# Designing a helical minibinder against a ribosomal subunit interface protein

A phenylalanine on a strand of the target, just past an acidic loop, meets side chains from two helices of the starting binder. The target is the ribosomal subunit interface protein from Legionellales, and the binder is a 71-residue miniprotein.

Target sequence: MQQEPIIEFRHLDRTDALSHFINLNLQRLEHFSTHIVSCHVVVELEQNSQHKGKLFRVNITLTVPGKSLVAHQHDEDLYALIKKTFDVLELRLKEYSEQINRPPTRKIVFHGKVVRLIEDFGFIEDQSGEEFYFNNKAVLHDQFDDLNVGDTVEFHEFLGDKGPQAQHIRRSDYYLNEASQQSR

Starting binder: DDDDDERRRRLRKIREVLRALFDAMRRMYERFRESYEANGGDRNILRNFLRQMRSILEDMREYLERERRRQ

This is the structural model for those sequences.
């Protein structure tokens, strides 16, 4: 890694065990790529817990040439949360590495789940926890009104002007995975 | 009577929509700031952020225009 990682704790105390665990997971990511420029890890105890005990949030931004890879997650189990968030970043880092080893293509298809719909607007969350904003015009075949929260969708990340917005959204017949089929 | 209830429901809906859009813009700003600083102020990161903000703001304005016409 070309710069020292920044590890920040908000509303909870830094411990040697926690810092060590984070650094072990960082070392695992570095194994996949020597092109990582920097990493910013924010671990936060949410102070606005209304109905639950402690809820943690982890946000990790991994800087690579030409792009930032972001993952964020929430959980009550801090160590499981940290590992899960790094596992998601590992997946995104693998996808990034495949892209730079090939000519750029506009046909890369991403998958996500509709997590919010309100009026003519919506939000998709991919497996890394990254949210993508879209309006009704981004949905293919004028099918925005057919979307429901929880729908699995395919989309393109539009890279022409380097905005991570979801475009060319369509419902995926691909909800054959276990989570989608068993979810209620 | 019932006009007051309908007006309260409409105002609550408008507030909810604006809050959702504002929350999205705040999250995007926070991620932008972290990425921009981490990448030494890469102008492409700034340009992409500004494009996203403009897109959401245009959508918000269009929404508010529609709601004004209904009143």
């Amino acid at each position: 890694m070309q710069q020292e990682p920044i590890i920040e704790f908000r509303h909870l105390d830094r411990t040697d065990a926690l810092s060590h665990f984070i650094n072990l997971n960082l070392q695992r990511l570095e194994h996949f790529s020597t092109h990582i420029v920097s990493c910013h890890v924010v671990v936060e105890l949410e102070q606005n817990s209304q109905h639950k005990g402690k809820l943690f949030r982890v946000n990790i931004t991994l800087t690579v040439p030409g792009k930032s890879l972001v993952a964020h997650q929430h959980d009550e189990d801090l160590y499981a949360l940290i590992k899960k968030t790094f596992d998601v970043l590992e997946l995104r880092l693998k996808e990034y590495s495949e892209q730079i080893n090939r000519p750029p293509t506009r046909k890369i298809v991403f998958h996500g789940k509709v997590v919010r719909l309100i009026e003519d607007f919506g939000f998709i969350e991919d497996q890394s926890g990254e949210e993508f904003y879209f309006n009704n015009k981004a949905v293919l075949h004028d099918q925005f009104d057919d979307l429901n929260v929880g729908d699995t969708v395919e989309f393109h990340e539009f890279l022409g002007d380097k905005g991570p917005q979801a475009q060319h959204i369509r419902r995926s017949d691909y909800y054959l995975n276990e989570a989608s089929q068993q979810s209620r | 009577d019932d006009d007051d209830d309908e007006r309260r429901r409409r105002l609550r809906k408008i507030r909810e929509v604006l809050r959702a859009l504002f929350d999205a813009m705040r999250r995007m700003y926070e991620r932008f700031r972290e990425s921009y600083e981490a990448n030494g102020g890469d102008r492409n990161i700034l340009r992409n952020f500004l494009r996203q903000m403009r897109s959401i703001l245009e959508d918000m304005r269009e929404y508010l225009e529609r709601e004004r016409r209904r009143q």

All structures and outcomes here are computed, not measured. Each step swaps residues in the parent, the best binder so far.

That phenylalanine is target Phe121, and binder Val17, Leu21, Asp59 and Tyr63 initially rest against it. Target Phe123 and Tyr133 extend the aromatic surface, while the loop's Glu119 and Asp120 pair with binder Lys13 and Arg66.

## The face of helix 1

Step 1 swaps lysine 13 to glycine, alanine 24 to arginine and asparagine 39 to glutamine, and predicted affinity decreases sharply. In the parent, these residues respectively pair with target Glu119, lie against Phe123 and hydrogen-bond to Ser68. The variant has no reliable placement. Arginine may crowd the ring, or glycine may loosen the helix.

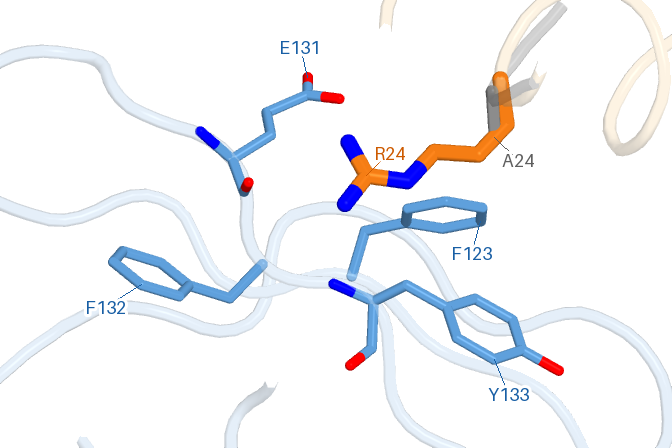
Alanine 24 to arginine, overlaid on the parent's pose near Phe123 and Tyr133, with the old side chain gray, the new one orange and target residues blue. These views use one predicted model apiece and draw its polar contacts as dashes; the text goes by what most predictions agree on, which may be fewer bonds.

Step 2 changes asparagine 39 to histidine and asparagine 44 to glutamine. The design ranks lower, and its pose is uncertain. Of the two, only Asn39 has a steady contact in the parent, so disturbing its hydrogen bond to target Ser68 is a plausible cause.

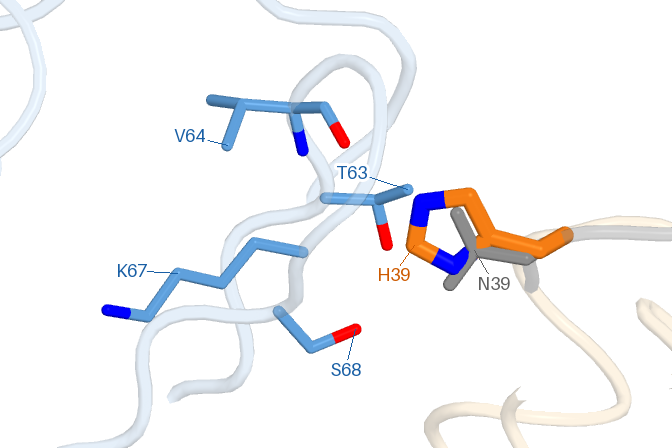
Asparagine 39 to histidine, overlaid on the parent's pose near target Thr63 and Ser68.

With arginine 27 to phenylalanine and isoleucine 56 to arginine in step 3, predicted binding is greatly reduced. Phenylalanine cannot keep Arg27's salt bridge to target Glu131, and a charge replaces the hydrocarbon lying against target Tyr133. Either could explain why no clear pose emerges.

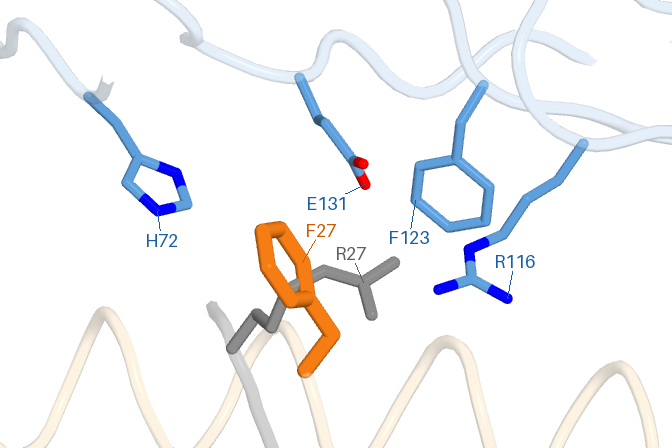
Arginine 27 to phenylalanine, with target Arg116, Phe123 and Glu131.

Step 4, lysine 13 to isoleucine with glutamate 34 to arginine, ranks lower. Glu34 only grazes target Asn59, so removing the charge that pairs with target Glu119 may matter more, though the variant cannot be placed with confidence.

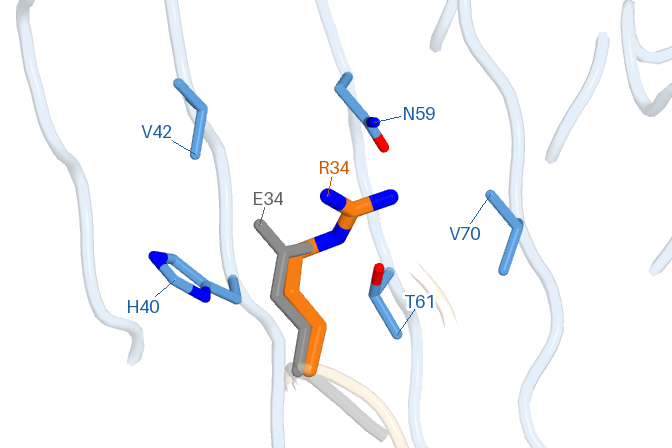
Glutamate 34 to arginine, overlaid on the parent's pose near target His40, Val42 and Asn59.

## The binder's loop and the target's aromatic surface

Step 5 swaps aspartate 42 to glutamine, and predicted affinity increases greatly. The aspartate has no steady partner, and the glutamine merely brushes target Thr63. However, the binder shifts: its Met28 now meets target Phe123, its Arg31 pairs with Glu125, and its Glu34 rests against Arg57. A neutral loop residue may let helix 1 settle more favorably. This design becomes the parent.

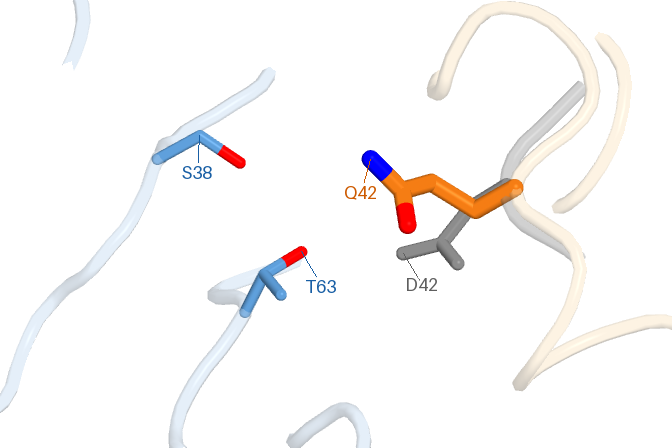
Aspartate 42 to glutamine near target Ser38 and Thr63, with the old binder overlaid on the new pose.

Step 6 combines glutamine 42 to leucine, isoleucine 56 to phenylalanine and aspartate 59 to tryptophan. It ranks far lower, without a dependable pose. In the parent, Ile56 fits against target Phe123 and Tyr133, and Asp59 hydrogen-bonds to Tyr133 and Asn135. Two large rings may overfill this space.

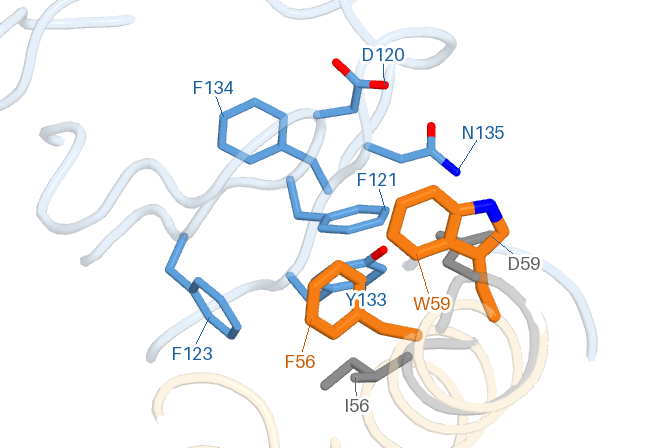
Aspartate 59 to tryptophan and isoleucine 56 to phenylalanine, overlaid on the parent's pose near target Phe121, Phe123 and Tyr133.

In step 7, glutamine 52 to arginine, predicted binding is strongly reduced. The glutamine hydrogen-bonds to target Gln165 and the backbone of Tyr133. Arginine instead forms salt bridges with target Glu130 and Glu157, while contacts with target Arg57 and Asp161 disappear elsewhere. The new charge pairs apparently cannot replace a well-placed amide.

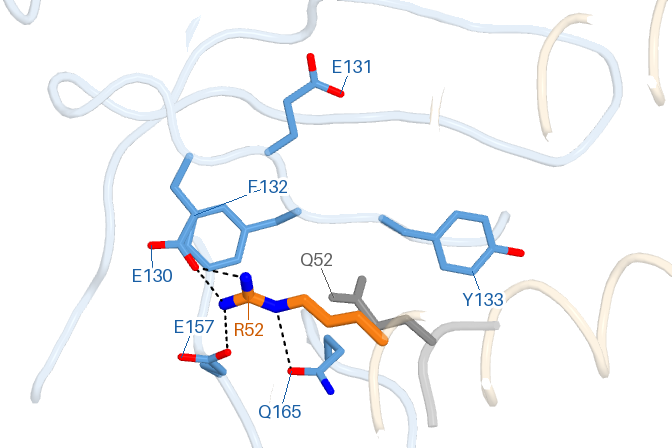
Glutamine 52 to arginine, with target Glu130, Tyr133, Glu157 and Gln165.

Step 8 changes alanine 38 to glycine, glutamine 52 to leucine and isoleucine 56 to phenylalanine, and predicted affinity decreases steeply. The pose moves, and Gly38 loses alanine's contacts with target His40 and Val42. Leu52 touches target Tyr133 without glutamine's hydrogen bonds, and Phe56 no longer reaches target Phe123. Any of these losses could contribute.

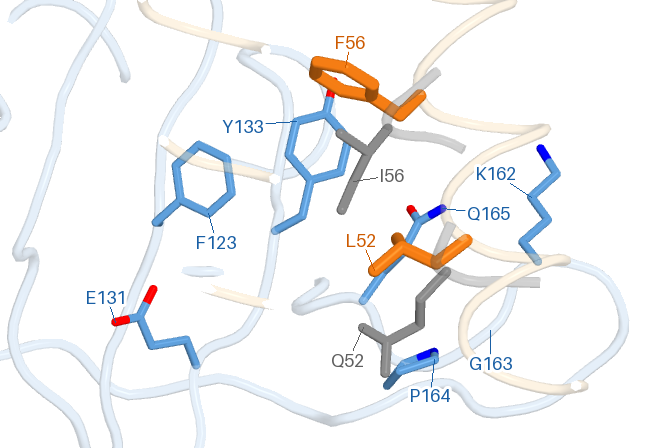
Glutamine 52 to leucine and isoleucine 56 to phenylalanine, with target Phe123, Tyr133 and Gln165.

Glutamine 42 to asparagine and aspartate 59 to alanine make up step 9, which ranks far lower. No pose is well defined. Alanine cannot supply aspartate's hydrogen bonds to target Tyr133 and Asn135, although the shorter loop residue may share the blame.

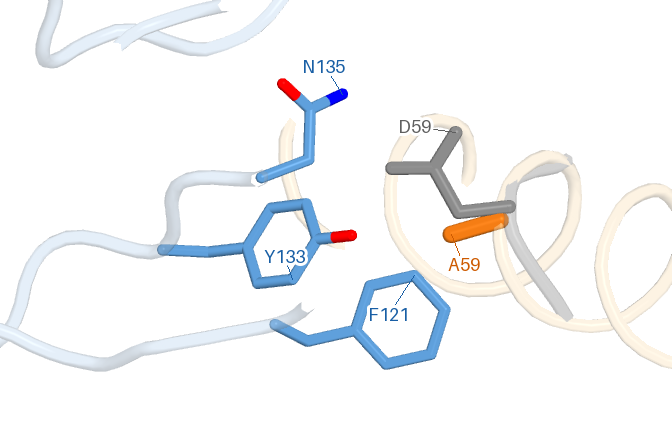
Aspartate 59 to alanine, overlaid on the parent's pose near target Phe121, Tyr133 and Asn135.

Step 10 swaps leucine 21 to glycine. Predicted binding is greatly reduced, and the binder's placement becomes uncertain. Leucine covers target Ile118 and Phe121, so glycine probably leaves a gap in the hydrophobic contact while also destabilizing the helix.

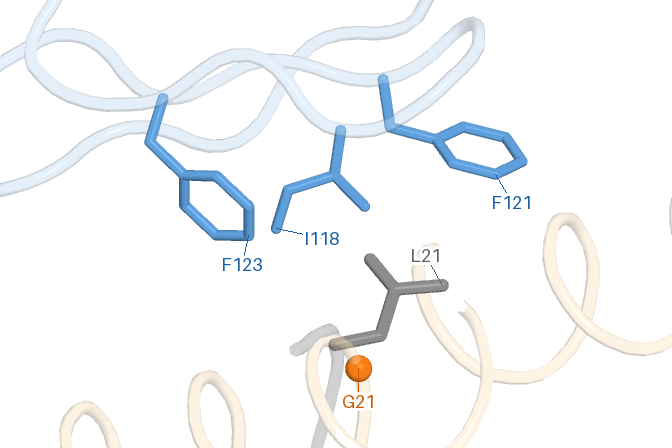
Leucine 21 to glycine, overlaid on the parent's pose near target Ile118, Phe121 and Phe123.

## The charged rim

In step 11, alanine 20 to valine, isoleucine 45 to valine and arginine 47 to glutamine together decrease predicted affinity. Val20 adds a contact with target Arg116, but Val45 loses a faint one with Thr61, and Gln47 gives up the salt bridge to Asp161. Binder Leu21 also leaves target Ile118, perhaps displaced by its bulkier neighbor.

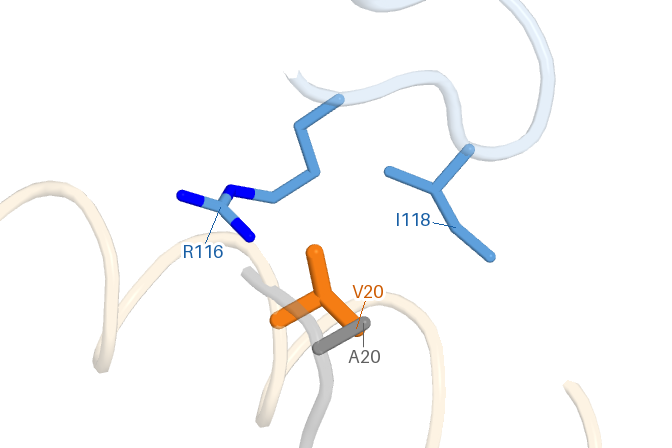
Alanine 20 to valine, with target Arg116 and Ile118.

Step 12 swaps asparagine 48 to arginine and tyrosine 63 to tryptophan, and predicted binding is improved. Where asparagine only skims target Gln165, arginine pairs with target Glu130 and Glu157. These are the acids reached in step 7, but here binder Gln52 is retained. Tryptophan keeps tyrosine's partners, target Glu119 and Phe121, and offers a broader ring. Either swap may be responsible, and both are carried forward.

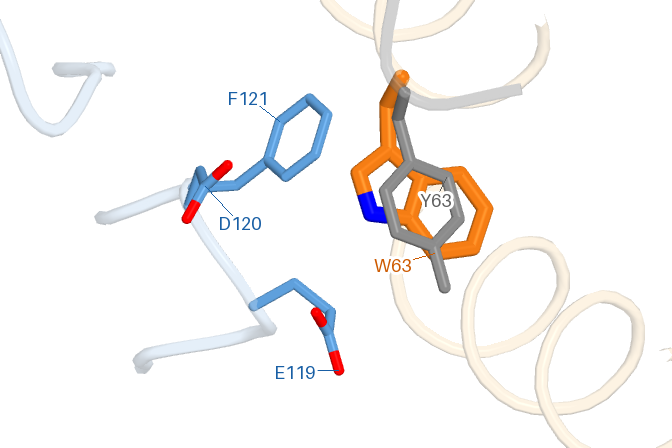
Tyrosine 63 to tryptophan, with target Glu119, Asp120 and Phe121.

Step 13, arginine 54 to glycine, ranks lower. A hydrogen bond to the backbone of target Asp161 is lost, and the pose shifts. Added flexibility in helix 2 may also count.

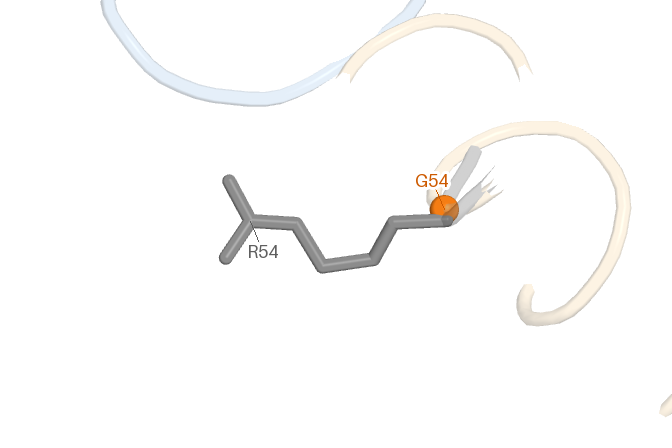
Arginine 54 to glycine, with the old binder overlaid on the new pose and no target residue close enough to draw.

Step 14 changes arginine 27 to glutamate, arginine 51 to histidine and isoleucine 56 to valine. Predicted affinity decreases sharply, leaving no trustworthy pose. In the parent, Arg27 lies against target Arg116, and Arg51 hydrogen-bonds to the target backbone at Phe158, Gly160, Lys162 and Gly163. Histidine probably falls short of that network, and valine offers less surface to target Phe123 and Tyr133.

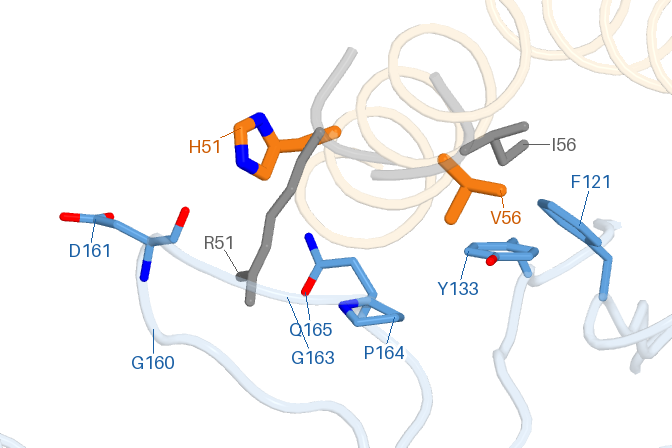
Arginine 51 to histidine and isoleucine 56 to valine, overlaid on the parent's pose near target Tyr133, Asp161 and Gln165.

With arginine 48 to histidine in step 15, the design ranks far lower and cannot be placed reliably. Shorter and mostly neutral, histidine is unlikely to keep the salt bridges to target Glu130 and Glu157. The earlier asparagine also lacks them yet allows a defined pose, so the ring itself may fit poorly.

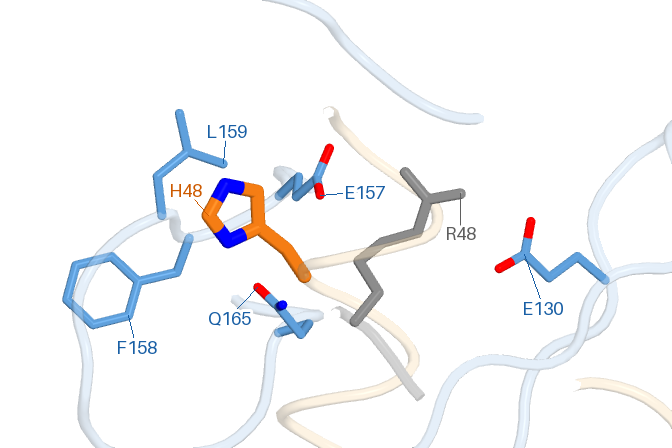
Arginine 48 to histidine, overlaid on the parent's pose near target Glu130 and Glu157.

Step 16 swaps methionine 28 to glutamine, arginine 31 to lysine and arginine 51 to alanine, and predicted affinity increases. Gln28 stays against target Phe123. Lys31 replaces glancing contacts with salt bridges to target Glu125 and Glu131 and a hydrogen bond to the Gly129 backbone. Ala51 gives up arginine's backbone network and touches target Lys162, while a shift brings binder Arg48 and Gln52 against target Pro164. That network is evidently dispensable in this combination, though no single swap can be credited. All three enter the parent.

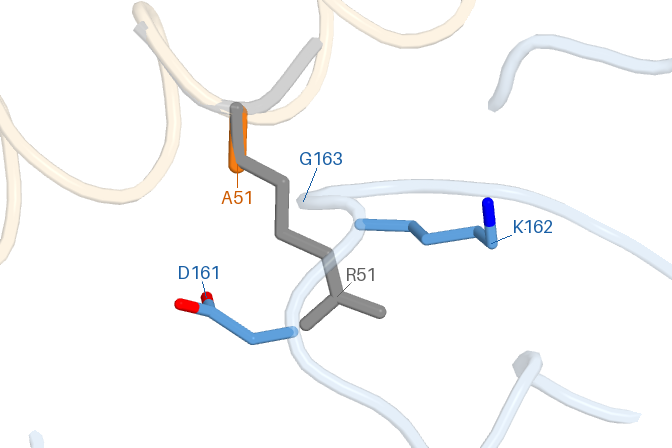
Arginine 51 to alanine near target Asp161, Lys162 and Gly163, with the old binder overlaid on the new pose.

In step 17, glutamate 67 to asparagine, predicted binding is reduced. The swap removes a like charge near target Glu119, which would ordinarily help, and asparagine finds no steady partner. The contacts do not explain this result.

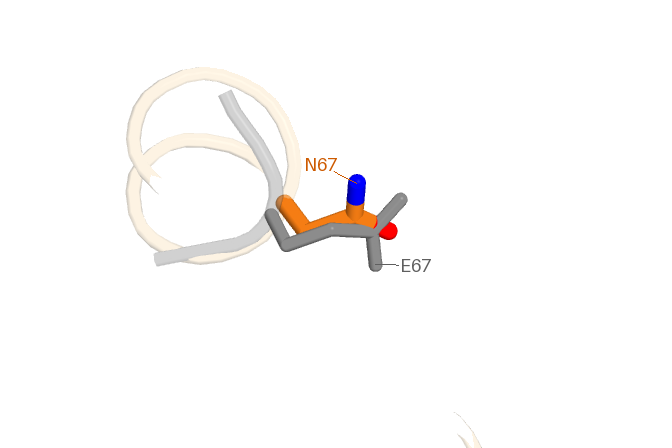
Glutamate 67 to asparagine, with the old binder overlaid on the new pose and no target residue within drawing range.

Step 18 combines lysine 31 to methionine, glutamate 34 to glutamine and glutamate 58 to tyrosine, and ranks far lower. Met31 loses the salt bridges to target Glu125 and Glu131, and Gln34 loses the one to Arg57. Binder position 58 has no steady contact either way, so the missing charge pairs are the likelier cause.

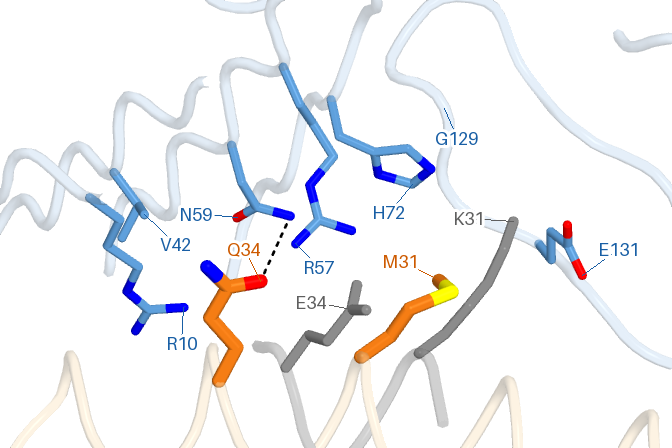
Lysine 31 to methionine and glutamate 34 to glutamine, with target Arg57, Gly129 and Glu131.

## The interface as a whole

The best design comes from step 16 and ranks far above the start, with a confidently predicted interface. It carries Gln28, Lys31, Gln42, Arg48, Ala51 and Trp63.

Final binder: DDDDDERRRRLRKIREVLRALFDAMRRQYEKFRESYEANGGQRNILRRFLAQMRSILEDMREWLERERRRQ

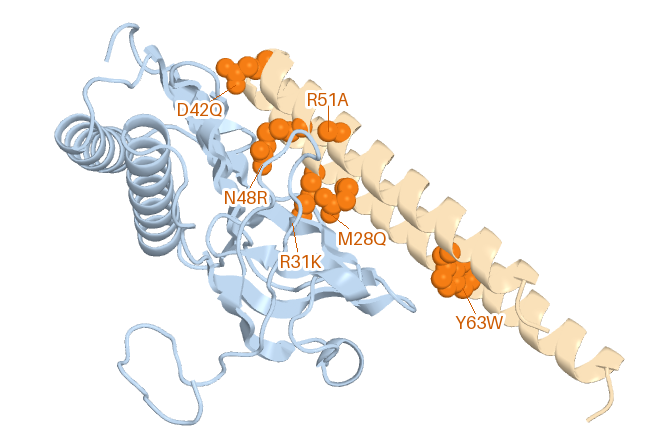
The final complex, with the target pale blue, the binder pale orange and side chains that differ from the start as orange spheres.

The predictions favor a closely fitted hydrophobic center: binder Leu21 on target Ile118 and Phe121, a small Ala24 on Phe123, Ile56 against Phe123 and Tyr133, and an aromatic residue at binder position 63 beside Phe121. Around it they favor hydrogen-bonding side chains, with binder Asp59 reaching target Tyr133 and Asn135, and Gln52 reaching the target backbone. In the binder's loop they prefer glutamine to aspartate at position 42, where it ends up bonded to target Thr63 and Ser68.

At the rim, the predictions favor complementary charges: binder Lys31 facing target Glu125 and Glu131, Arg48 facing Glu130 and Glu157, Glu34 facing Arg57, and Lys13 and Arg66 facing the acidic loop. Single swaps in the binder argue against glycine at 21 or 54, histidine at 48, arginine at 52 and asparagine at 67. Replacing binder Ile56 or Asp59 also looks unfavorable, although that evidence comes only from combined swaps.